Q: The target is a PilZ domain-containing protein from an unclassified Bradyrhizobium.

Target sequence: MALLFGRKSRSVRRRVNQDAWMSLEGDFAARKCTVVDISENGAKLKIEDPQFIRPQFRLKFSRTDHGRRCKVAWRKGLLLGVEFL

Starting nanobody, numbered sequentially along the chain: QVQLQESGGGLVQTGGSLRLSCKASGRTSEILKVAWSRQAPGKQREFVASIYVIIGPTYYSGSVKGRFTVSRDNAKETVYLQMNDLKPEDSAVYYCAALRFGSVADSVDGFNYWGRGTQVTVSS

In silico complex, binder last:
Amino acid sequence: MALLFGRKSRSVRRRVNQDAWMSLEGDFAARKCTVVDISENGAKLKIEDPQFIRPQFRLKFSRTDHGRRCKVAWRKGLLLGVEFL
Amino acid sequence: QVQLQESGGGLVQTGGSLRLSCKASGRTSEILKVAWSRQAPGKQREFVASIYVIIGPTYYSGSVKGRFTVSRDNAKETVYLQMNDLKPEDSAVYYCAALRFGSVADSVDGFNYWGRGTQVTVSS
């Protein structure tokens, strides 16, 4: 079963414009980004200089939460495509 | 535009178990996170547990960690709270609340949608 709340696993990405944070390999400071859209399998993020983001990190919607591990799938302009692990 | 309804509360003896349900309806696709909180008479509301409903991570208060489990069934648009090894201190009205995408909240008090609550009473 791959249903999301409200999406019912119809594979439609939800455009959200959600502030989020990227936690890289034990770095002390998380780096802020914007989630442009999201599905159960991945997300599109907006961030300056996505070419310098390491291939794996945790995506968090609060600085105090654990977040979810993800990997970079593609990079284009200010956008970063990620898949949830 | 989201409605939440809790169920599953009741009376149970110390050491017992209950499972609470939080059924979401309406514009449920806008929900980022669901949290359980509780309030006993004369006390402030306190955080119990939460889950990010799309991506899955869970979080627990120290007082319930190891005894309570939050989970989801996305096909039923329902979040559960399994409560094991219940203690008299767990007696409270339990609420579920939802935070929507685009909102910021430092605590459950700032969540957008709230259920009416369900009473849990743990007897000695």

A: Every structure and binding effect here is a model's prediction, with no measurement behind it.

Q: Round 1 changes the binder's CDR2 isoleucine 55 to valine. Ile55 rests against target Phe61, Arg68 and Phe84, with a backbone hydrogen bond to Arg68. Is that an upgrade?

A: No, a predicted downgrade, with no reliable placement on the target. Valine is a carbon shorter and may fill this greasy patch less well.

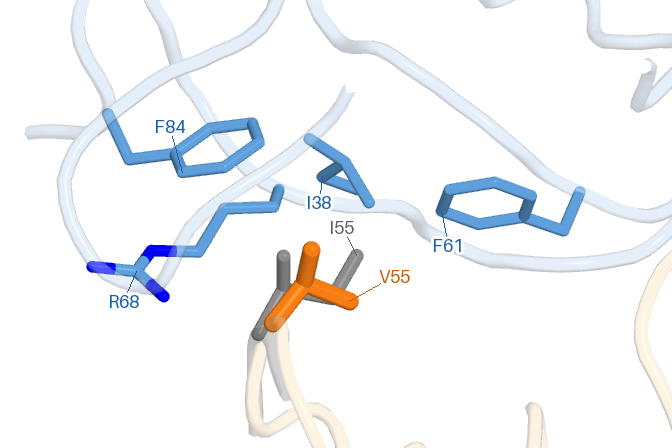
Isoleucine 55 to valine beside Ile38, Phe61, Arg68 and Phe84, with the old side chain gray, the new one orange and target residues blue. The close-ups each come from a single predicted structure, whose polar contacts are dashed; a bond that most other predictions lack is treated as absent in the text.

Q: Round 2 changes CDR1 serine 29 to arginine and leucine 32 to phenylalanine. Ser29 hydrogen-bonds to target Arg14, and Leu32 touches target Phe61. Would binding get stronger?

A: Yes, it is predicted to, and this becomes the running best. Arg29 keeps a backbone bond to Arg14 despite their like charges, and Phe32 adds target Gln18. The pose shifts, bringing binder Ser103 to Gln18 and binder Val104 to target Trp21 and Ser62. That broader grip may explain the gain, but neither edit can be credited alone.

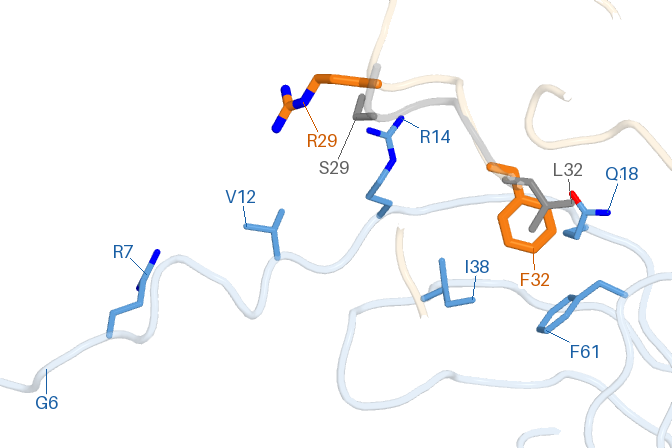
Serine 29 to arginine and leucine 32 to phenylalanine, near target Arg14, Gln18 and Phe61.

Q: Round 3 changes CDR2 tyrosine 52 to glycine. Tyr52 lies against target Phe61 and Asp65 and hydrogen-bonds to Asp65. Would that mature affinity?

A: No, predicted affinity erodes sharply, and no dependable pose emerges. Losing both ring and hydroxyl probably removes an anchor.

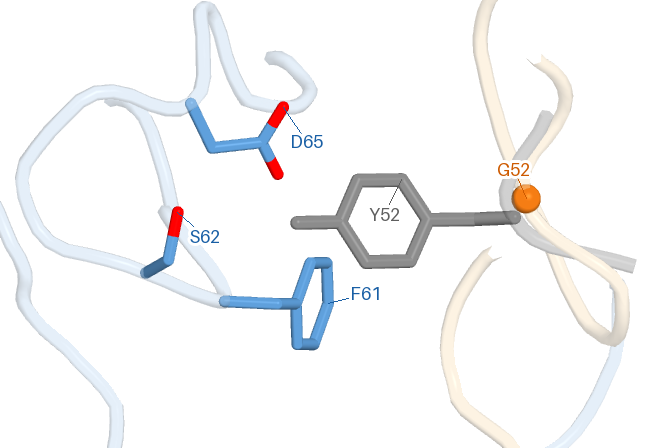
Tyrosine 52 to glycine, near target Phe61, Ser62 and Asp65.

Q: Round 4 changes CDR2 glycine 56 and CDR3 glycine 102 to leucine. Gly56 has no lasting contact, while Gly102's backbone bonds to target Gln18. An upgrade?

A: No, a large predicted downgrade, with the placement uncertain. Either loop may need glycine's small size or backbone freedom.

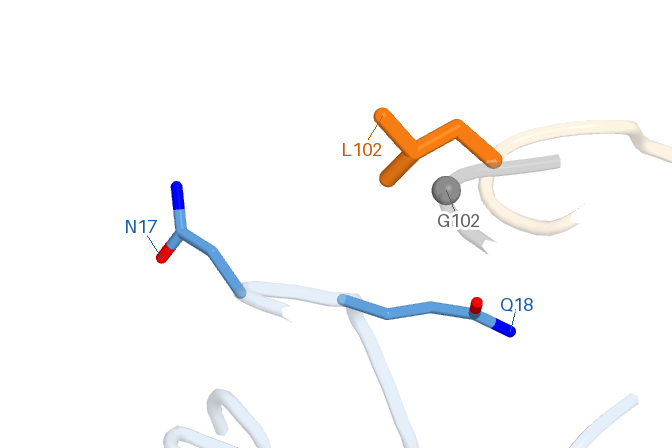
Glycine 102 to leucine, near target Asn17 and Gln18.

Q: Round 5 changes CDR1 lysine 33 to aspartate and CDR3 alanine 105 to threonine. Lys33 forms a salt bridge with target Asp65, and Ala105 grazes target Ser62. Would binding strengthen?

A: No, it is expected to weaken greatly, and the binder finds no convincing position. Facing Asp65 with another acid is the likely cause, though threonine may contribute.

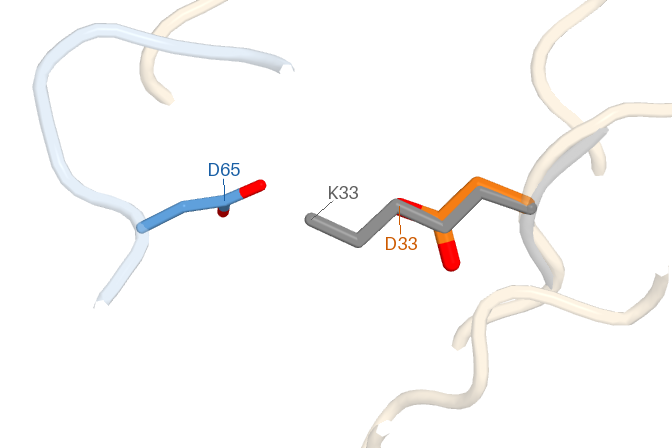
Lysine 33 to aspartate near target Asp65, with the variant laid onto the earlier design's pose.

Q: Round 6 changes CDR3 serine 103 to arginine. Ser103's backbone bonds to target Gln18. Is this affinity-maturing?

A: Yes, predicted affinity improves, and Arg103 joins the running best. The backbone bond persists and framework Asn74 touches target Phe5, but the arginine side chain finds no partner, so the contacts explain little.

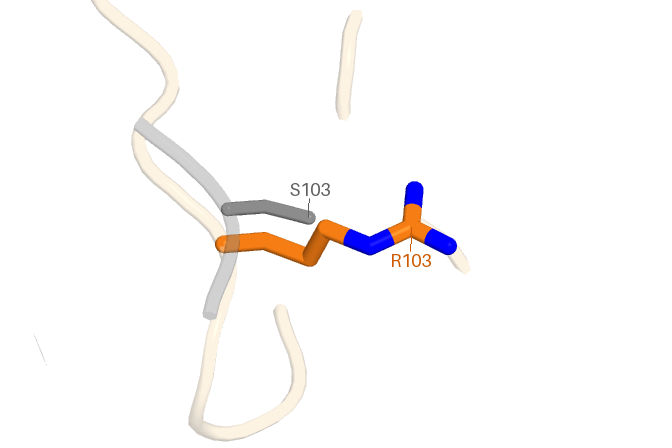
Serine 103 to arginine, with no target residue close enough to draw.

Q: Round 7 changes isoleucine 55 to leucine and CDR3 valine 104 to threonine. Ile55 now meets target Ile38, Phe61 and Phe84 and bonds through its backbone to Arg68. Val104 touches target Trp21 and Ser62. Is that an upgrade?

A: No, a modelled downgrade. Leu55 keeps the same partners, while Thr104 holds Trp21 but loses Ser62. Threonine's polarity or leucine's different branching could be responsible.

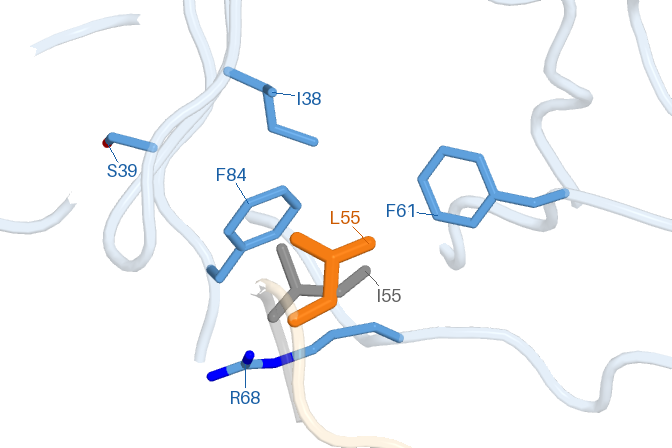
Isoleucine 55 to leucine, among target Ile38, Phe61, Arg68 and Phe84.

Q: Round 8 changes CDR1 glutamate 30 to tyrosine and CDR3 phenylalanine 101 to threonine. Glu30 has no regular partner, while Phe101 covers target Val16 and Ile38. Would binding get stronger?

A: No, it is predicted to weaken. Tyr30 finds no steady partner either, and Thr101 reaches only Val16. Binder Ile54 picks up Ile38, but perhaps cannot make up for the missing ring.

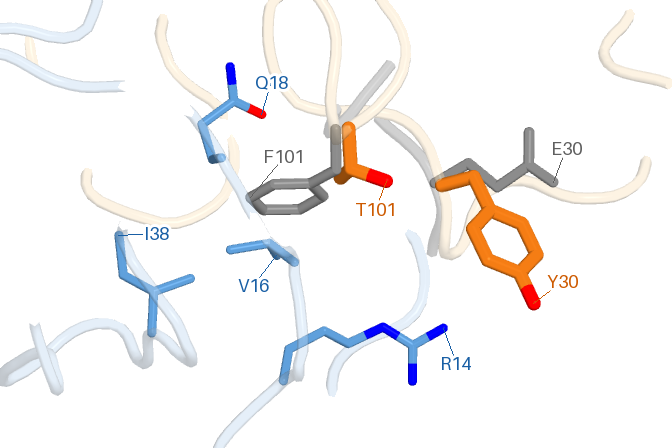
Phenylalanine 101 to threonine and glutamate 30 to tyrosine, with target Arg14, Val16, Gln18 and Ile38.

Q: Round 9 pairs phenylalanine 101 to threonine with phenylalanine 32 to tryptophan. Phe101 covers target Val16 and Ile38, and Phe32 meets target Gln18 and Phe61. Would that mature affinity?

A: No, computed affinity falls steeply. Thr101 again loses Ile38, which Trp32 reaches while keeping Gln18 and Phe61. Threonine is common to both setbacks, making it a suspect, though tryptophan may also crowd the site.

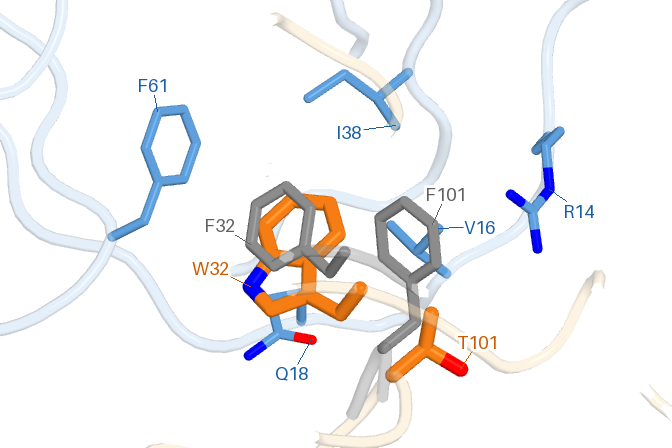
Phenylalanine 32 to tryptophan and phenylalanine 101 to threonine, near target Val16, Gln18, Ile38 and Phe61.

Q: Round 10 changes tyrosine 52 to phenylalanine and arginine 103 to aspartate. Tyr52 engages target Phe61 and Asp65, and Arg103's backbone bonds to target Gln18. An upgrade?

A: No, a major predicted downgrade, without a trustworthy pose. Phenylalanine lacks the hydroxyl that bonds to Asp65, but the charge reversal at 103 could matter too.

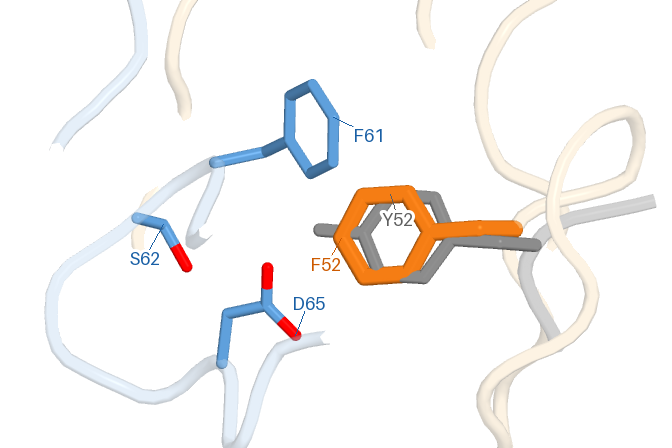
Tyrosine 52 to phenylalanine, near target Phe61, Ser62 and Asp65.

Q: Round 11 changes CDR2 proline 57 to aspartate and CDR3 aspartate 106 to glutamate. Pro57 leans on target Arg68, and Asp106 touches target Thr64. Would binding strengthen?

A: Yes, greatly in the prediction, and both edits enter the running best. Asp57 forms a salt bridge with Arg68. Glu106 lies along target Ser62 and Arg63, hydrogen-bonding to Thr64 and to the backbone of Arg63 and Thr64. Charge pairing and longer reach probably both help, in unknown shares.

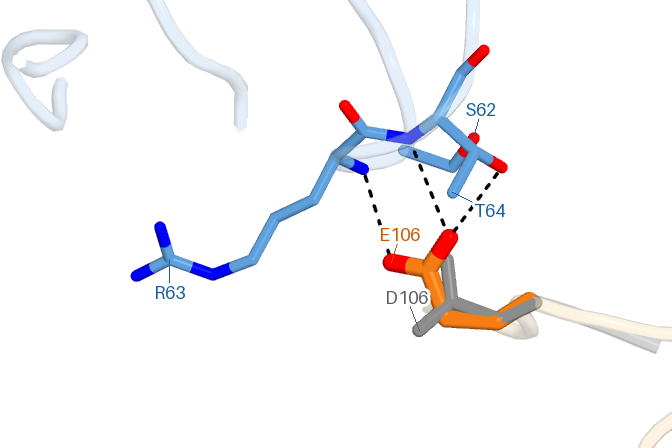
Aspartate 106 to glutamate, beside target Ser62, Arg63 and Thr64.

Q: Round 12 changes tyrosine 52 to leucine, again at the contact with target Phe61 and Asp65. Is this affinity-maturing?

A: No, predicted affinity erodes badly. Leu52 keeps Phe61 but loses Asp65, and binder Tyr59 lets go of target Asp65, His66 and Gly67. Hydrophobic bulk alone seems insufficient.

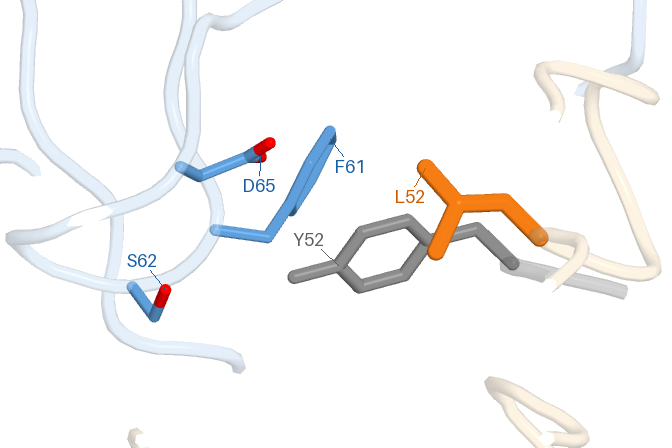
Tyrosine 52 to leucine, near target Phe61, Ser62 and Asp65.

Q: Round 13 changes phenylalanine 101 to glutamate and valine 104 to glutamine. Phe101 contacts target Arg14, Val16 and Ile38, and Val104 meets target Trp21 and Ser62. Is that an upgrade?

A: No, a predicted downgrade. Glu101 only skims the target. Gln104 keeps Trp21 and bonds to target Asp19's backbone, but binder Glu106 loses Ser62 and Arg63. Polar replacements seem to loosen CDR3's fit.

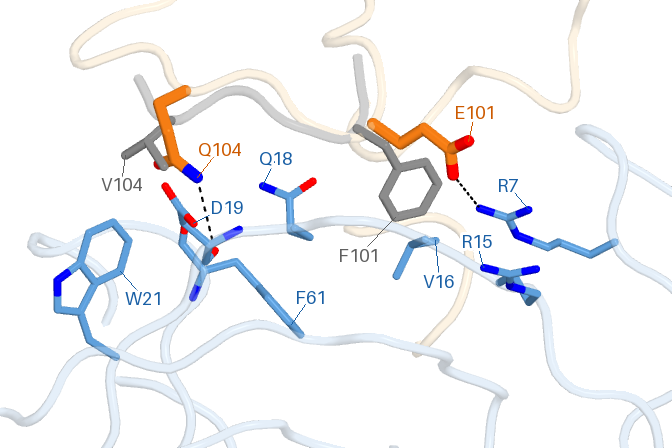
Valine 104 to glutamine and phenylalanine 101 to glutamate, near target Val16, Gln18, Asp19 and Trp21.

Q: Round 14 changes phenylalanine 32 to leucine and tyrosine 52 to methionine. Both rings touch target Phe61, with Phe32 also reaching Gln18 and Tyr52 bonding to Asp65. Would binding get stronger?

A: No, it is expected to be much weaker. Both new residues touch only Phe61, which binder Ile55 loses. The missing Asp65 bond is a plausible cause.

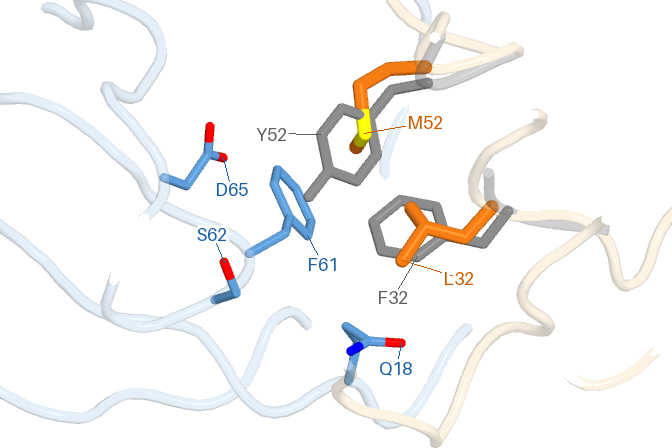
Tyrosine 52 to methionine and phenylalanine 32 to leucine, near target Gln18, Phe61 and Asp65.

Q: Round 15 changes tyrosine 52 to phenylalanine and glutamate 106 to threonine. Tyr52 holds target Phe61 and Asp65, while Glu106 grips target Ser62 through Thr64. Would that mature affinity?

A: No, modelled affinity drops heavily and the pose is uncertain. Both edits remove groups that hydrogen-bond to the same target loop, so either could be responsible.

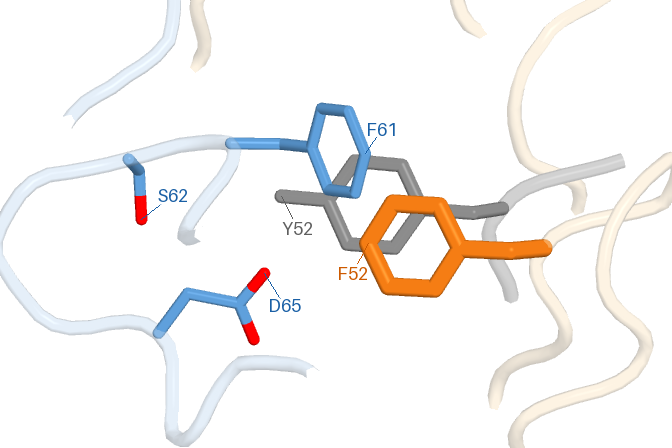
Tyrosine 52 to phenylalanine, beside target Phe61, Ser62 and Asp65.

Q: Round 16 changes only phenylalanine 32 to leucine, at the contact with target Gln18 and Phe61. An upgrade?

A: No, more of a predicted sidegrade, so Phe32 stays. Leu32 keeps Phe61, and binder Phe101 takes over Gln18, perhaps compensating. Binder Ile55 again loses Phe61 without evident cost, which points to methionine as the main problem in round 14.

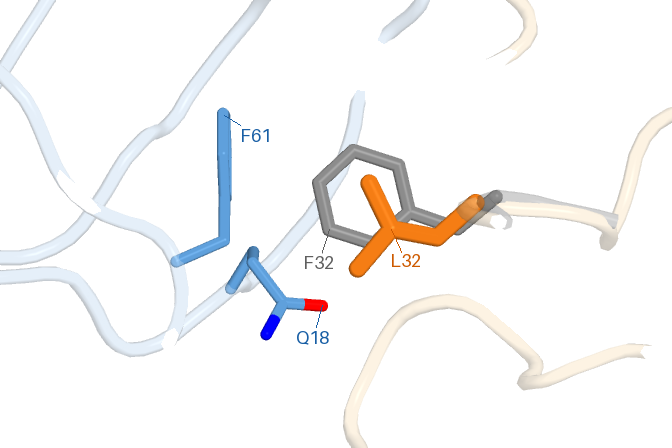
Phenylalanine 32 to leucine, near target Gln18 and Phe61.

Q: Round 17 changes aspartate 57 to glycine. Asp57 forms the salt bridge with target Arg68. Would binding strengthen?

A: No, it is predicted to weaken greatly. Gly57 merely brushes Arg68, and binder Tyr59 loses target Asp65. This suggests the salt bridge matters, although glycine may also loosen the loop.

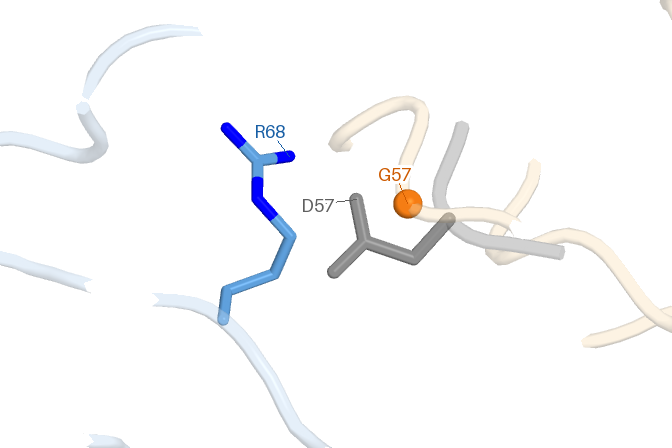
Aspartate 57 to glycine, beside target Arg68.

Q: Round 18 changes arginine 29 to proline and isoleucine 55 to valine. Arg29's backbone bonds to target Arg14, and Ile55 meets target Ile38, Phe61 and Phe84. Is this affinity-maturing?

A: No, predicted affinity declines. Pro29 keeps the bond and touches target Gly6, while Val55 keeps its neighbors and adds a backbone bond to Arg68. The contacts don't explain the loss, though valine also fares worse in round 1.

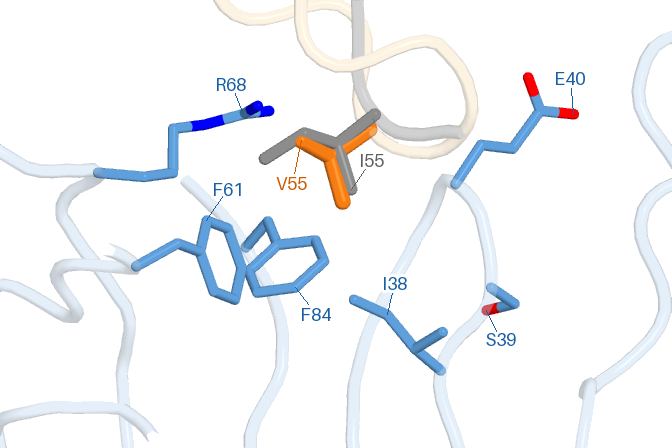
Isoleucine 55 to valine, among target Ile38, Phe61, Arg68 and Phe84.

Q: Which design is best overall?

A: The one from round 11, carrying Arg29, Phe32, Asp57, Arg103 and Glu106. It is predicted to bind far better than the start, with a confidently modelled interface.

Its sequence: QVQLQESGGGLVQTGGSLRLSCKASGRTREIFKVAWSRQAPGKQREFVASIYVIIGDTYYSGSVKGRFTVSRDNAKETVYLQMNDLKPEDSAVYYCAALRFGRVAESVDGFNYWGRGTQVTVSS

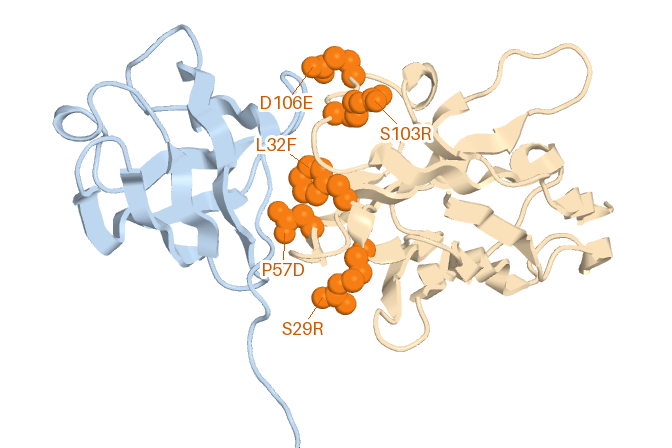
The final complex, with the target pale blue, the binder pale orange and side chains that differ from the start as orange spheres.

Q: What does this target want from a binder?

A: The predictions favor polar partners along the target stretch from Ser62 to Arg68: binder Tyr52 bonding to Asp65, Asp57 pairing with Arg68, and Glu106 reaching Arg63 and Thr64, with Tyr59 alongside. They also favor hydrophobic cover, with binder Ile55 over target Ile38, Phe61 and Phe84, Phe101 over Val16 and Ile38, and Val104 against Trp21. Binder position 32 accepts phenylalanine or leucine. The backbone at 102 and 103 holds target Gln18, and arginine is preferred to serine at 103.

They argue against replacing Tyr52, shortening Ile55 or stripping Asp57's side chain. On the less certain evidence of paired edits, they also disfavor polar residues at 101 and 104, bulk in place of Gly56 and Gly102, and an acid at 33 facing target Asp65.